The binder covers a surface of the target where strands and loops bring aromatic side chains together with acidic and polar ones. The target is a bacterial glycosyl hydrolase family 32 N-terminal domain-containing protein, and the binder is a 71-residue minibinder. Every structure and effect described here comes from a computational model rather than from measurement.

Target sequence: MRTKKSFIALSLFAALSVNAFGQRNVYPQATDDQLVIQGDKCGWDAGTVHTFSVVEANKDGYKYWGYYGLDHYENDVHLRKAGLVRSNNLLDWVKYEGNPIIASNCRWPTVVMSNGKFYMFYAEYKGPNKDSRIMMAESDNGIDFDNKRVVVPYADGQQNQNPFIYFNKNDGFFYLFYYNGTEQAKSNQYWSVLVKKSKNVADLPNQKPYTVVSSDKTLAAPSVAYYDGTYYLLVEEFSDDTHTKWVTNAFSSKEVDRGYKRVSNNPVLYKNDACAFQYVLDNHLYVTYSHCIDLSKGQWVLRMMKAK

Starting binder sequence: MKFKPEDFKNAKRLQGENAIIKYKKVDGQWIVAVFPFNPTFDGYAFIFYFDSLEEFKKFMLEKLNLEVDED

Folding the sequences together gives this model.
Amino acid sequence: MRTKKSFIALSLFAALSVNAFGQRNVYPQATDDQLVIQGDKCGWDAGTVHTFSVVEANKDGYKYWGYYGLDHYENDVHLRKAGLVRSNNLLDWVKYEGNPIIASNCRWPTVVMSNGKFYMFYAEYKGPNKDSRIMMAESDNGIDFDNKRVVVPYADGQQNQNPFIYFNKNDGFFYLFYYNGTEQAKSNQYWSVLVKKSKNVADLPNQKPYTVVSSDKTLAAPSVAYYDGTYYLLVEEFSDDTHTKWVTNAFSSKEVDRGYKRVSNNPVLYKNDACAFQYVLDNHLYVTYSHCIDLSKGQWVLRMMKAK
Amino acid sequence: MKFKPEDFKNAKRLQGENAIIKYKKVDGQWIVAVFPFNPTFDGYAFIFYFDSLEEFKKFMLEKLNLEVDED
């Protein structure tokens, strides 16, 4: 006969792993982690790769289309480019031969489809080390983006960056999450994750933003996924007061845009990792992130991990 | 008296574990700019101000683990 303690411990572990009634207080554990994108040494994408946005396009013979951003210097000019990769299995990605699909002034690309049309959200800068804004562009084919519109305008001394577009199947709304920050915080100023929402993705420019979370620690690179009855928000946070150590932390909630509380098994990512996005694809949770191979040379690659 | 990242173009430069650290002295005040090795904050600096050499050296050593050769 098994002891009562052994049976109780096993039951509690199972309940914490699969309980569909409560908000989970644990971020799911990764089962696989692999390199997915590395820039070509002498090519257009030889530089700092960052966000990796995945959409289930089912187009041109590929189930999945991926958009990745790159910061590249060419003759002392800082170019922020975007590239396209495509896959049928999320493991083997084929670079589009016409890359870069956006040659400059596109940072943090994030893409969603609605009614057969592609919508890209991305950051622009006013100039080197200047304020940033969030733009939207449209495409019928997912390659040629046009009809650019301002979604979050410039504001003096502000960064509006790291857009993440999320379609919430539970309520039918599109949510554009982003980071808002100032160059220097003063007393009682926080950096925040903000959101705009609309049932019509093209109407997001007309929506008023509102706060999802704030902290006296910088919050950046937001992404949201709904997995096993829980909304998870990933953010970057500095873990020190000098802004030299950062982590990726998870929050969980029963609601897409409020009530977020930190999970108990933070951090999700550490040292040399940044710009994490998350997706639920084919009932699996995926996290894409930038990984630095060599900090002294600024060599970053894109990795993807799969959670249970 | 607010400094921006571009004001440190020619400042003294040190490489920390996870950041480039630049500093200078202006009008008796020591100013430190932290540039993290994080793509999210490319071109962005976190700036700290110290009124004395002693406070500046303490911050550099205790918070950033950097020894500086300044008098």

At the outset, the binder's loop from Phe37 to Tyr44 lies across target residues that include Arg107, Glu236, Phe238, Trp246 and Trp300, while a binder strand and helix meet the target loop around Thr242. Each round edits the incumbent, the best binder so far, and is judged against it.

In the first round, Asn38His is predicted to strengthen binding. The asparagine in this binder loop hydrogen-bonds to target Glu236 and rests against Trp246. Histidine keeps both interactions and adds close contact with target Glu236, Phe238 and Ala274. Its ring probably suits a site that is both polar and aromatic, although binder Thr40 loses its own bond to Glu236. The edit is carried forward.

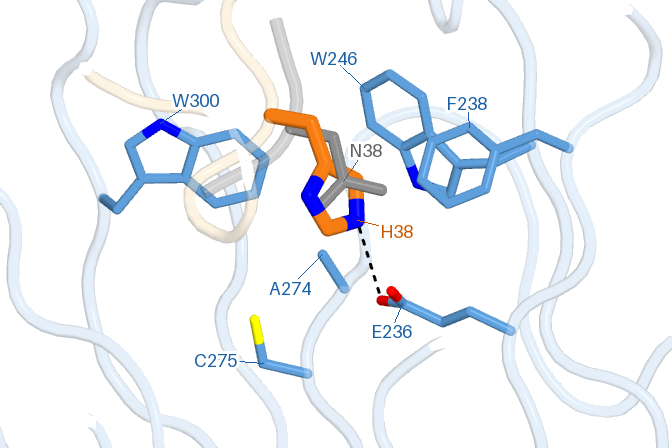
Asn38His beside target Glu236, Phe238 and Trp246, with the old side chain gray, the new one orange and target residues blue. In every panel, a dashed line is a polar contact in that particular model; only those that persist from model to model count as bonds in the text.

Ala19Leu+Lys63Leu is expected to weaken the complex greatly. Ala19, on a binder strand, and Lys63, on its helix, only graze the target around Thr244. The variant cannot be placed reliably, so neither its contacts nor the responsible edit can be identified.

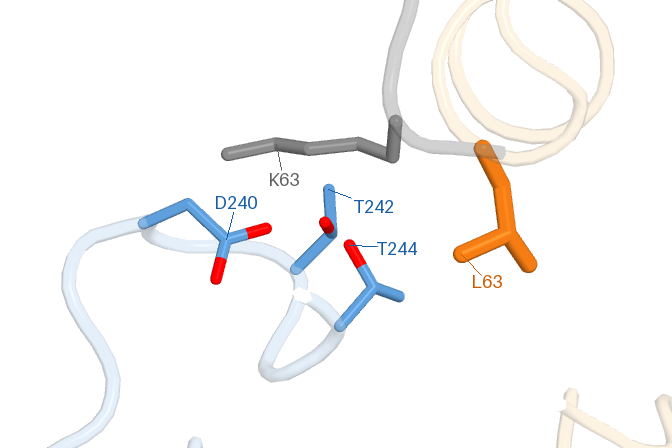
Lys63Leu near target Asp240, Thr242 and Thr244.

Versus the incumbent, His38Met+Pro39Glu is predicted to bind far worse. Binder Pro39 nestles against target His50, Cys275 and Trp300, and its backbone bonds to Arg107. No dependable structure emerges for the variant. Plausibly, methionine cannot replace the histidine's bond to target Glu236, and glutamate brings charge into a largely aromatic niche.

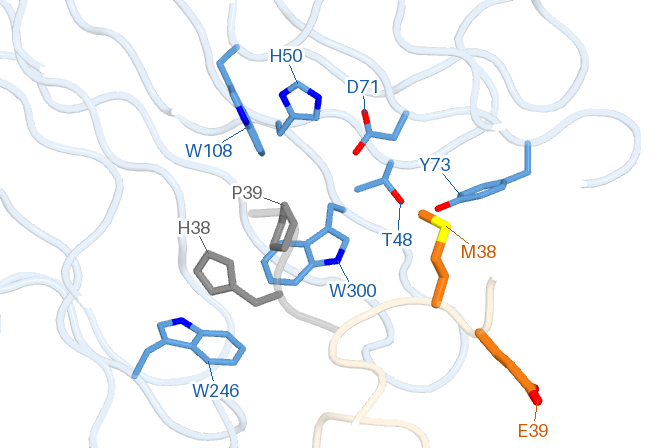
His38Met+Pro39Glu laid onto the earlier design's pose, near target His50, Trp246 and Trp300.

In our computational screen, Ala19Lys lowers predicted affinity. Lysine presses against target Thr244, which alanine only brushes, while binder Asn18 loses its packing there. The longer side chain may simply displace its neighbour, though this small exchange does not fully explain the decline.

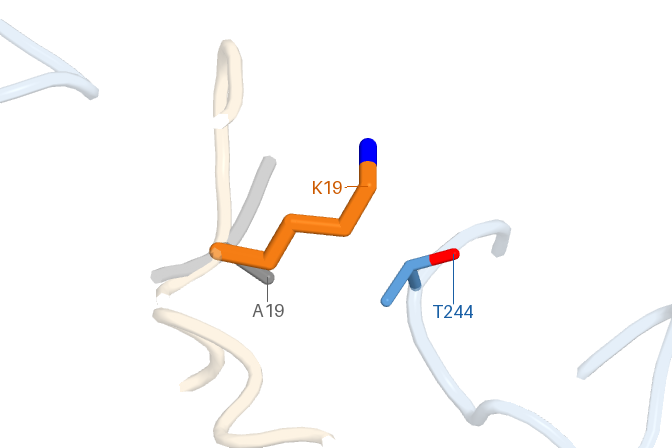
Ala19Lys beside target Thr244.

His38Ser is expected to leave the complex much weaker. Serine preserves the hydrogen bond to target Glu236 but gives up the ring's contacts with Phe238, Trp246 and Ala274. The binder shifts, and its Asn18 loses hold of target Thr244. The bond alone thus appears insufficient without a side chain that fills the site.

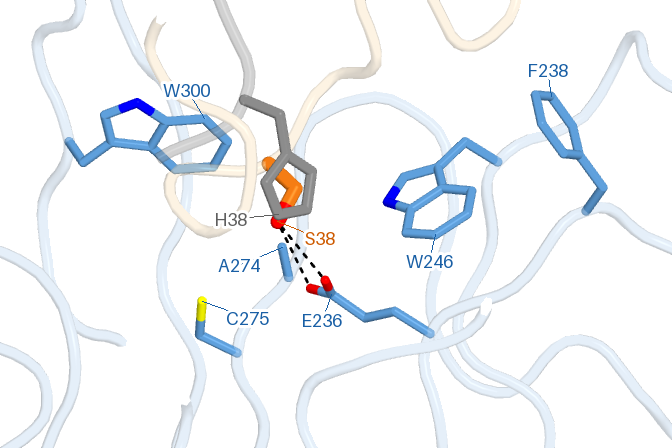
His38Ser among target Glu236, Phe238, Trp246 and Ala274.

Against the incumbent, Thr40Ile+Asp42Pro is predicted to bind about equally well. Isoleucine turns a loosely engaged loop position into one that contacts target Trp108 and Phe238 and bonds to Arg107 through its backbone. Proline removes a negative charge near target Asp71 and meets His78 and Arg107. Contacts from binder Tyr44 and Phe46 are lost, perhaps offsetting these gains, and the incumbent stays.

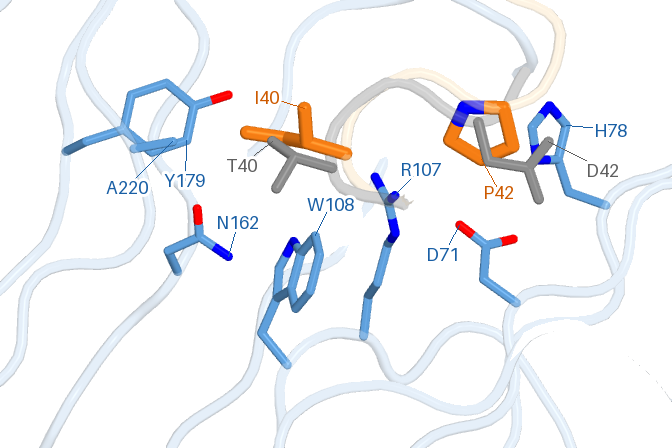
Thr40Ile+Asp42Pro near target Asp71, His78, Arg107 and Trp108.

Asn18Asp+Thr40Gln is predicted to weaken binding. In the binder's loop at position 18, aspartate exchanges a hydrogen bond with the backbone of target Thr244 for a salt bridge to Lys271. Glutamine reaches further than threonine, touching target Trp108 and bonding to Gln161, Asn162 and Tyr179. The new polar interactions may not repay the cost of shedding water, but the two edits cannot be separated.

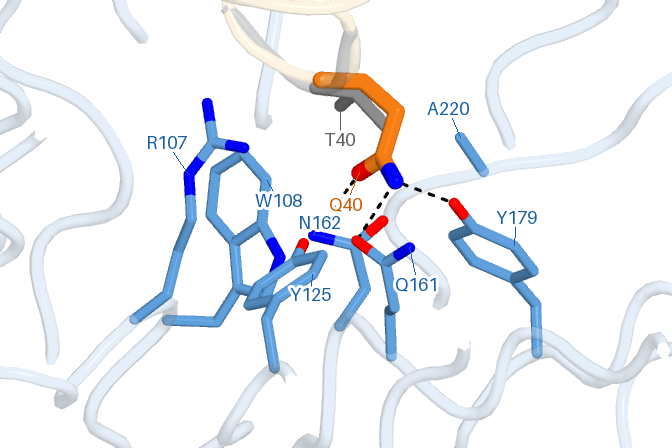
Thr40Gln among target Trp108, Gln161, Asn162 and Tyr179.

Phe37Asp+Phe41Ile is expected to destabilize the complex severely. In the incumbent's main loop, Phe37 lies against target Leu295 and Ser296, and Phe41 against Phe238 and His243. The model finds no convincing arrangement for the variant. Replacing the rings with a charge and a shorter branched chain probably removes needed nonpolar surface.

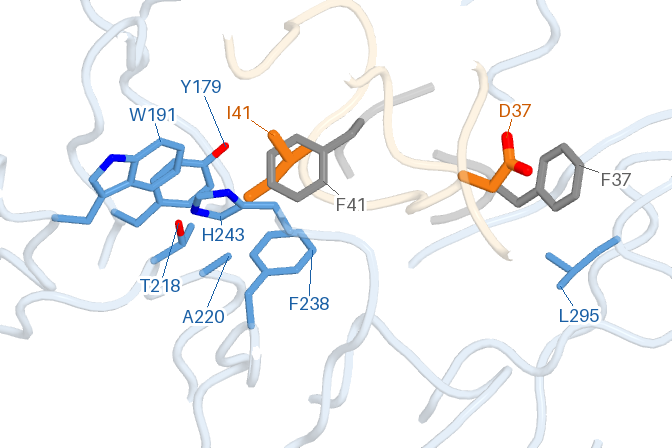
Phe37Asp+Phe41Ile near target Phe238, His243 and Leu295.

Versus the incumbent, Glu6Trp shows about the same predicted binding. This early binder loop position skims target Asn129 as glutamate and makes no lasting contact as tryptophan. Although binder Tyr44 now touches Asn129, the new ring seems to have nothing to bury itself against, and the edit is not kept.

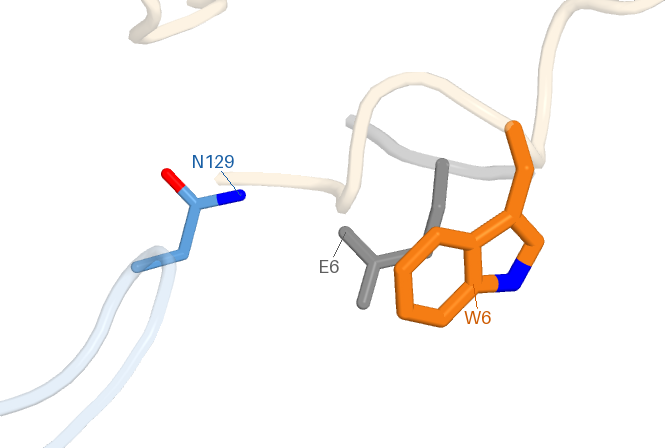
Glu6Trp near target Asn129.

In the screen, Lys63Phe is predicted to weaken binding sharply. Unlike the lightly touching lysine, the ring settles onto target Thr242 and Thr244. Elsewhere, binder His38 loses contact with target Phe238, and binder Pro36 and Phe41 with target His243. A hydrophobic group at this polar edge may disturb the central loop's fit, a reading compatible with the earlier variant containing Lys63Leu.

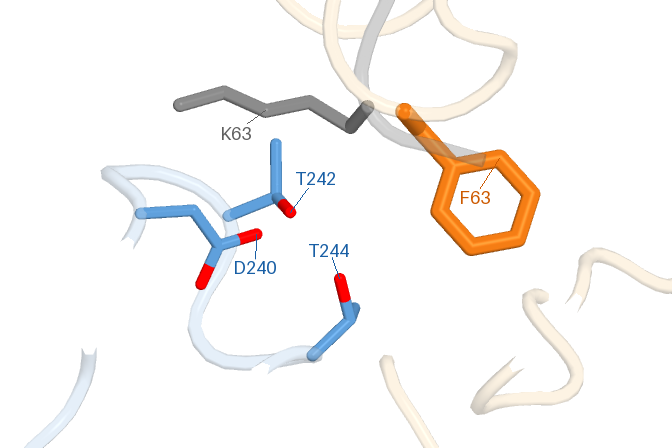
Lys63Phe beside target Asp240, Thr242 and Thr244.

Gln15Phe is expected to weaken the complex markedly. Glutamine, on the binder's first strand, leans against target Ser296. With phenylalanine the binder's position is uncertain, so contacts offer no explanation, although a rigid ring may fit poorly beside this polar residue.

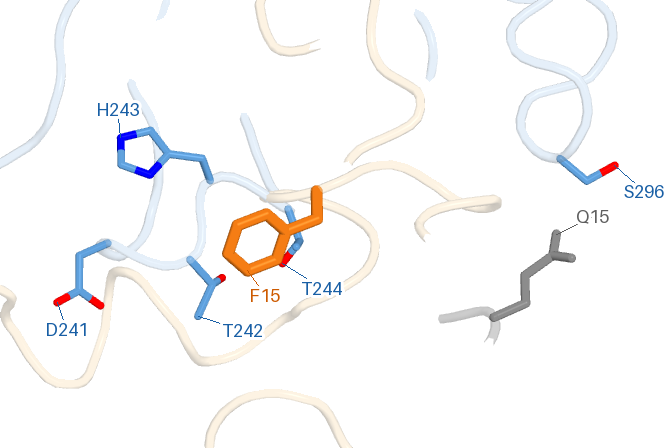
Gln15Phe laid onto the earlier design's pose, near target Thr244 and Ser296.

Relative to the incumbent, Gln15Trp is predicted to bind far worse. Again the glutamine that meets target Ser296 is replaced, and no trustworthy placement results. Together, the aromatic substitutions suggest a need for a slimmer, flexible or polar side chain here.

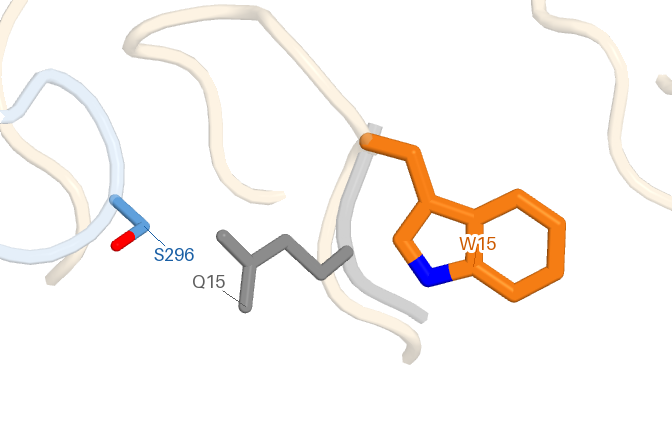
Gln15Trp laid onto the earlier design's pose, near target Ser296.

Lys24Met+Thr40Ile is predicted to strengthen binding. Binder strand position 24 makes no sustained target contact with either residue. Isoleucine again rests against target Trp108 and gains the backbone bond to Arg107, where threonine has only glancing contacts. Nonpolar packing is a plausible contributor, but Thr40Ile is never tested alone and gives no net gain alongside Asp42Pro. Both edits enter the incumbent.

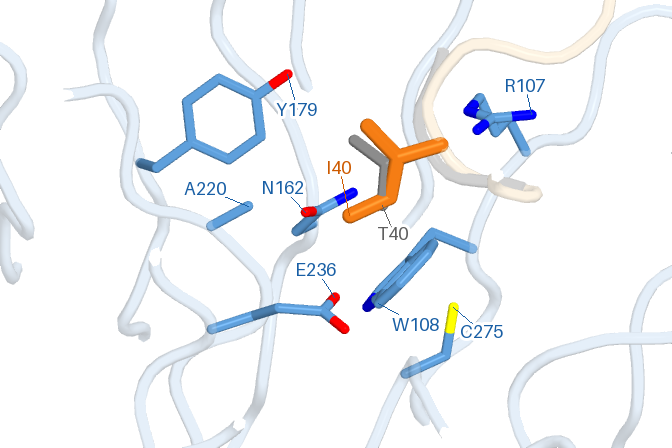
Thr40Ile among target Arg107, Trp108, Asn162 and Tyr179.

Pro5Ile+Val34Ala is expected to weaken the complex. Before and after, binder loop position 5 lies at the fringe of target Asn129, and strand position 34 at the fringe of Thr242 and Thr244. Binder Pro39 loses contact with target Thr48, but the interface explains little; the cause may lie in the binder's own fold.

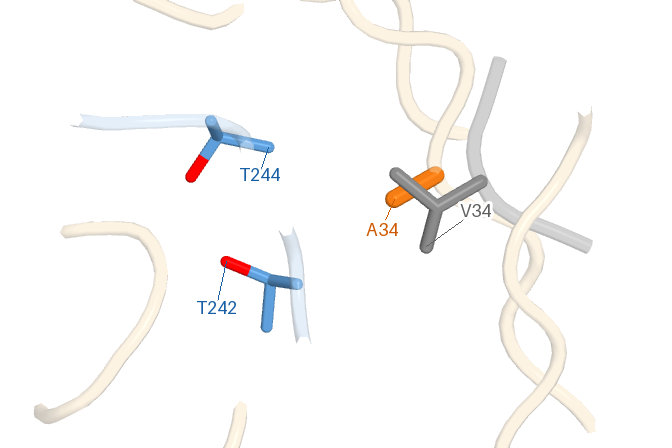
Val34Ala near target Thr242 and Thr244.

Compared with the incumbent, Phe37Ala+Phe46Tyr is predicted to bind worse. Alanine still touches target Leu295 but no longer reaches Ser296. On the binder's fourth strand, tyrosine retains the contact with target His243 and adds Gln184. Losing the ring at 37 could outweigh that addition, though a penalty from the new hydroxyl cannot be excluded.

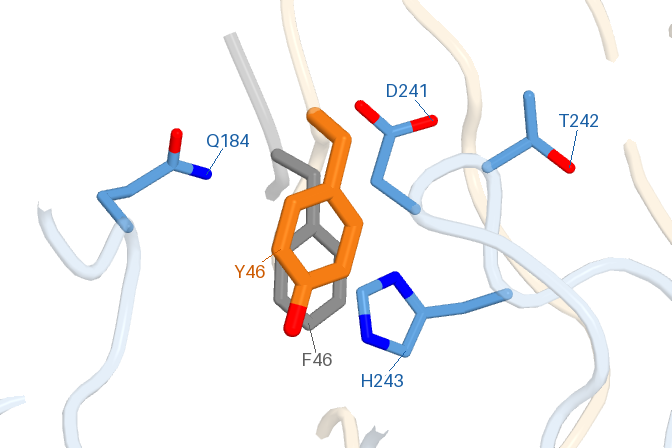
Phe46Tyr near target Gln184, Thr242 and His243.

In our screen, Asn18Val+Pro36Thr raises predicted affinity. Valine gives up asparagine's bond to the backbone of target Thr244 and sits against the hydrophobic Trp246 and Leu295. Threonine, on the binder's third strand, keeps proline's contact with target His243 and adds a hydrogen bond to its backbone, which proline cannot donate. Binder Phe37 also extends to target Lys297 and Gly298. Either edit could account for the gain, and both are carried forward.

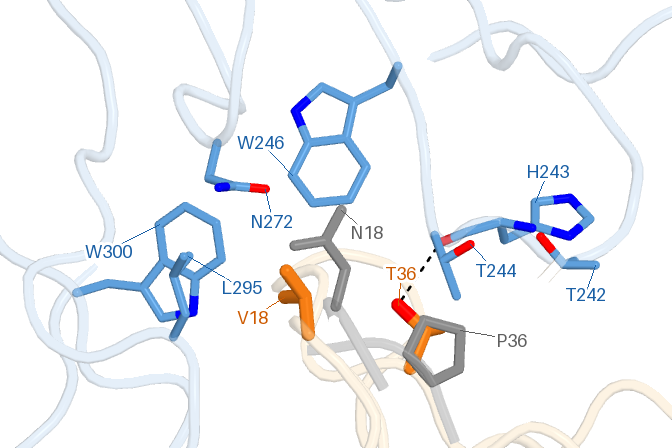
Asn18Val+Pro36Thr near target His243, Thr244, Trp246 and Leu295.

Val18Thr+Phe59Leu is expected to weaken the complex substantially. Threonine restores the bond to the backbone of target Thr244 but abandons Trp246 and Leu295. On the binder's helix, leucine fails to keep phenylalanine's contact with target Thr242, and binder Phe37 withdraws from target Lys297 and Gly298. Lost packing at either edited site may be responsible, and the incumbent stands.

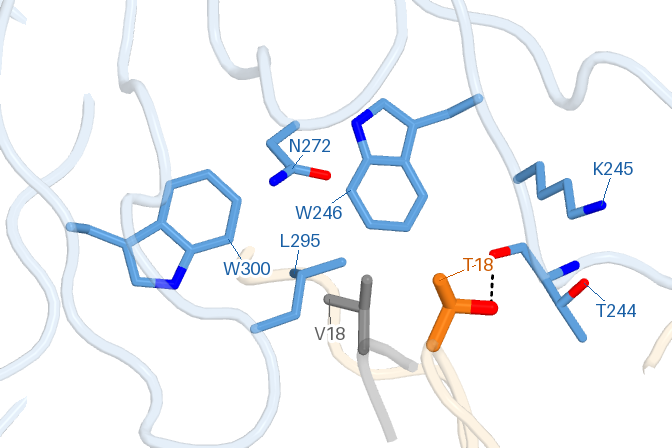
Val18Thr near target Thr244, Trp246 and Leu295.

The best design overall carries Asn18Val+Lys24Met+Pro36Thr+Asn38His+Thr40Ile. It is predicted to bind far better than the starting design, with a confidently modelled interface.

Final binder sequence: MKFKPEDFKNAKRLQGEVAIIKYMKVDGQWIVAVFTFHPIFDGYAFIFYFDSLEEFKKFMLEKLNLEVDED

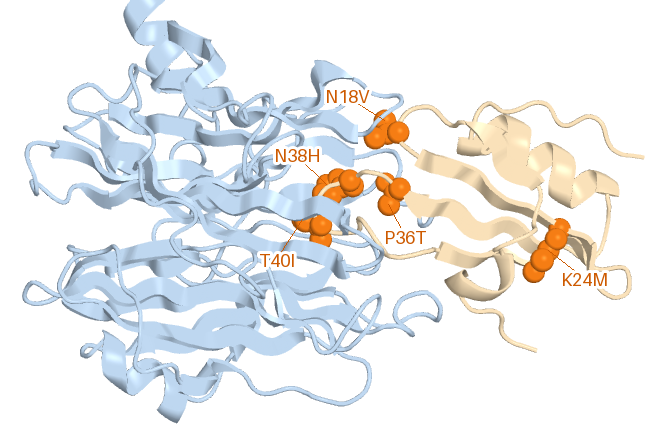
The final complex, with the target pale blue, the binder pale orange and side chains that differ from the start as orange spheres.

For this target, the predictions favor an interface carried by binder positions 36 to 41. The clearest preference is for histidine at 38, which both bonds to target Glu236 and fills the space beside Phe238 and Trp246. Combined edits suggest, less directly, a hydrogen-bond donor at 36 for the backbone of target His243, proline at 39 against Trp300, and a branched nonpolar residue at 40 against Trp108. They also favor aromatic rings at 37, beside target Ser296 to Gly298, and at 41, among Trp191, Phe238 and His243.

Around this core, the modelled preferences are valine at binder position 18 for target Trp246 and Leu295, phenylalanine at 59 for Thr242, and retention of the binder's Gln15, Ala19 and Lys63. The predictions argue against aromatic residues at 15, long side chains at 19, bulky hydrophobic ones at 63 and a small one at 38. Extra hydrogen bonds or contacts bring no dependable predicted benefit, especially when existing packing is given up to make them.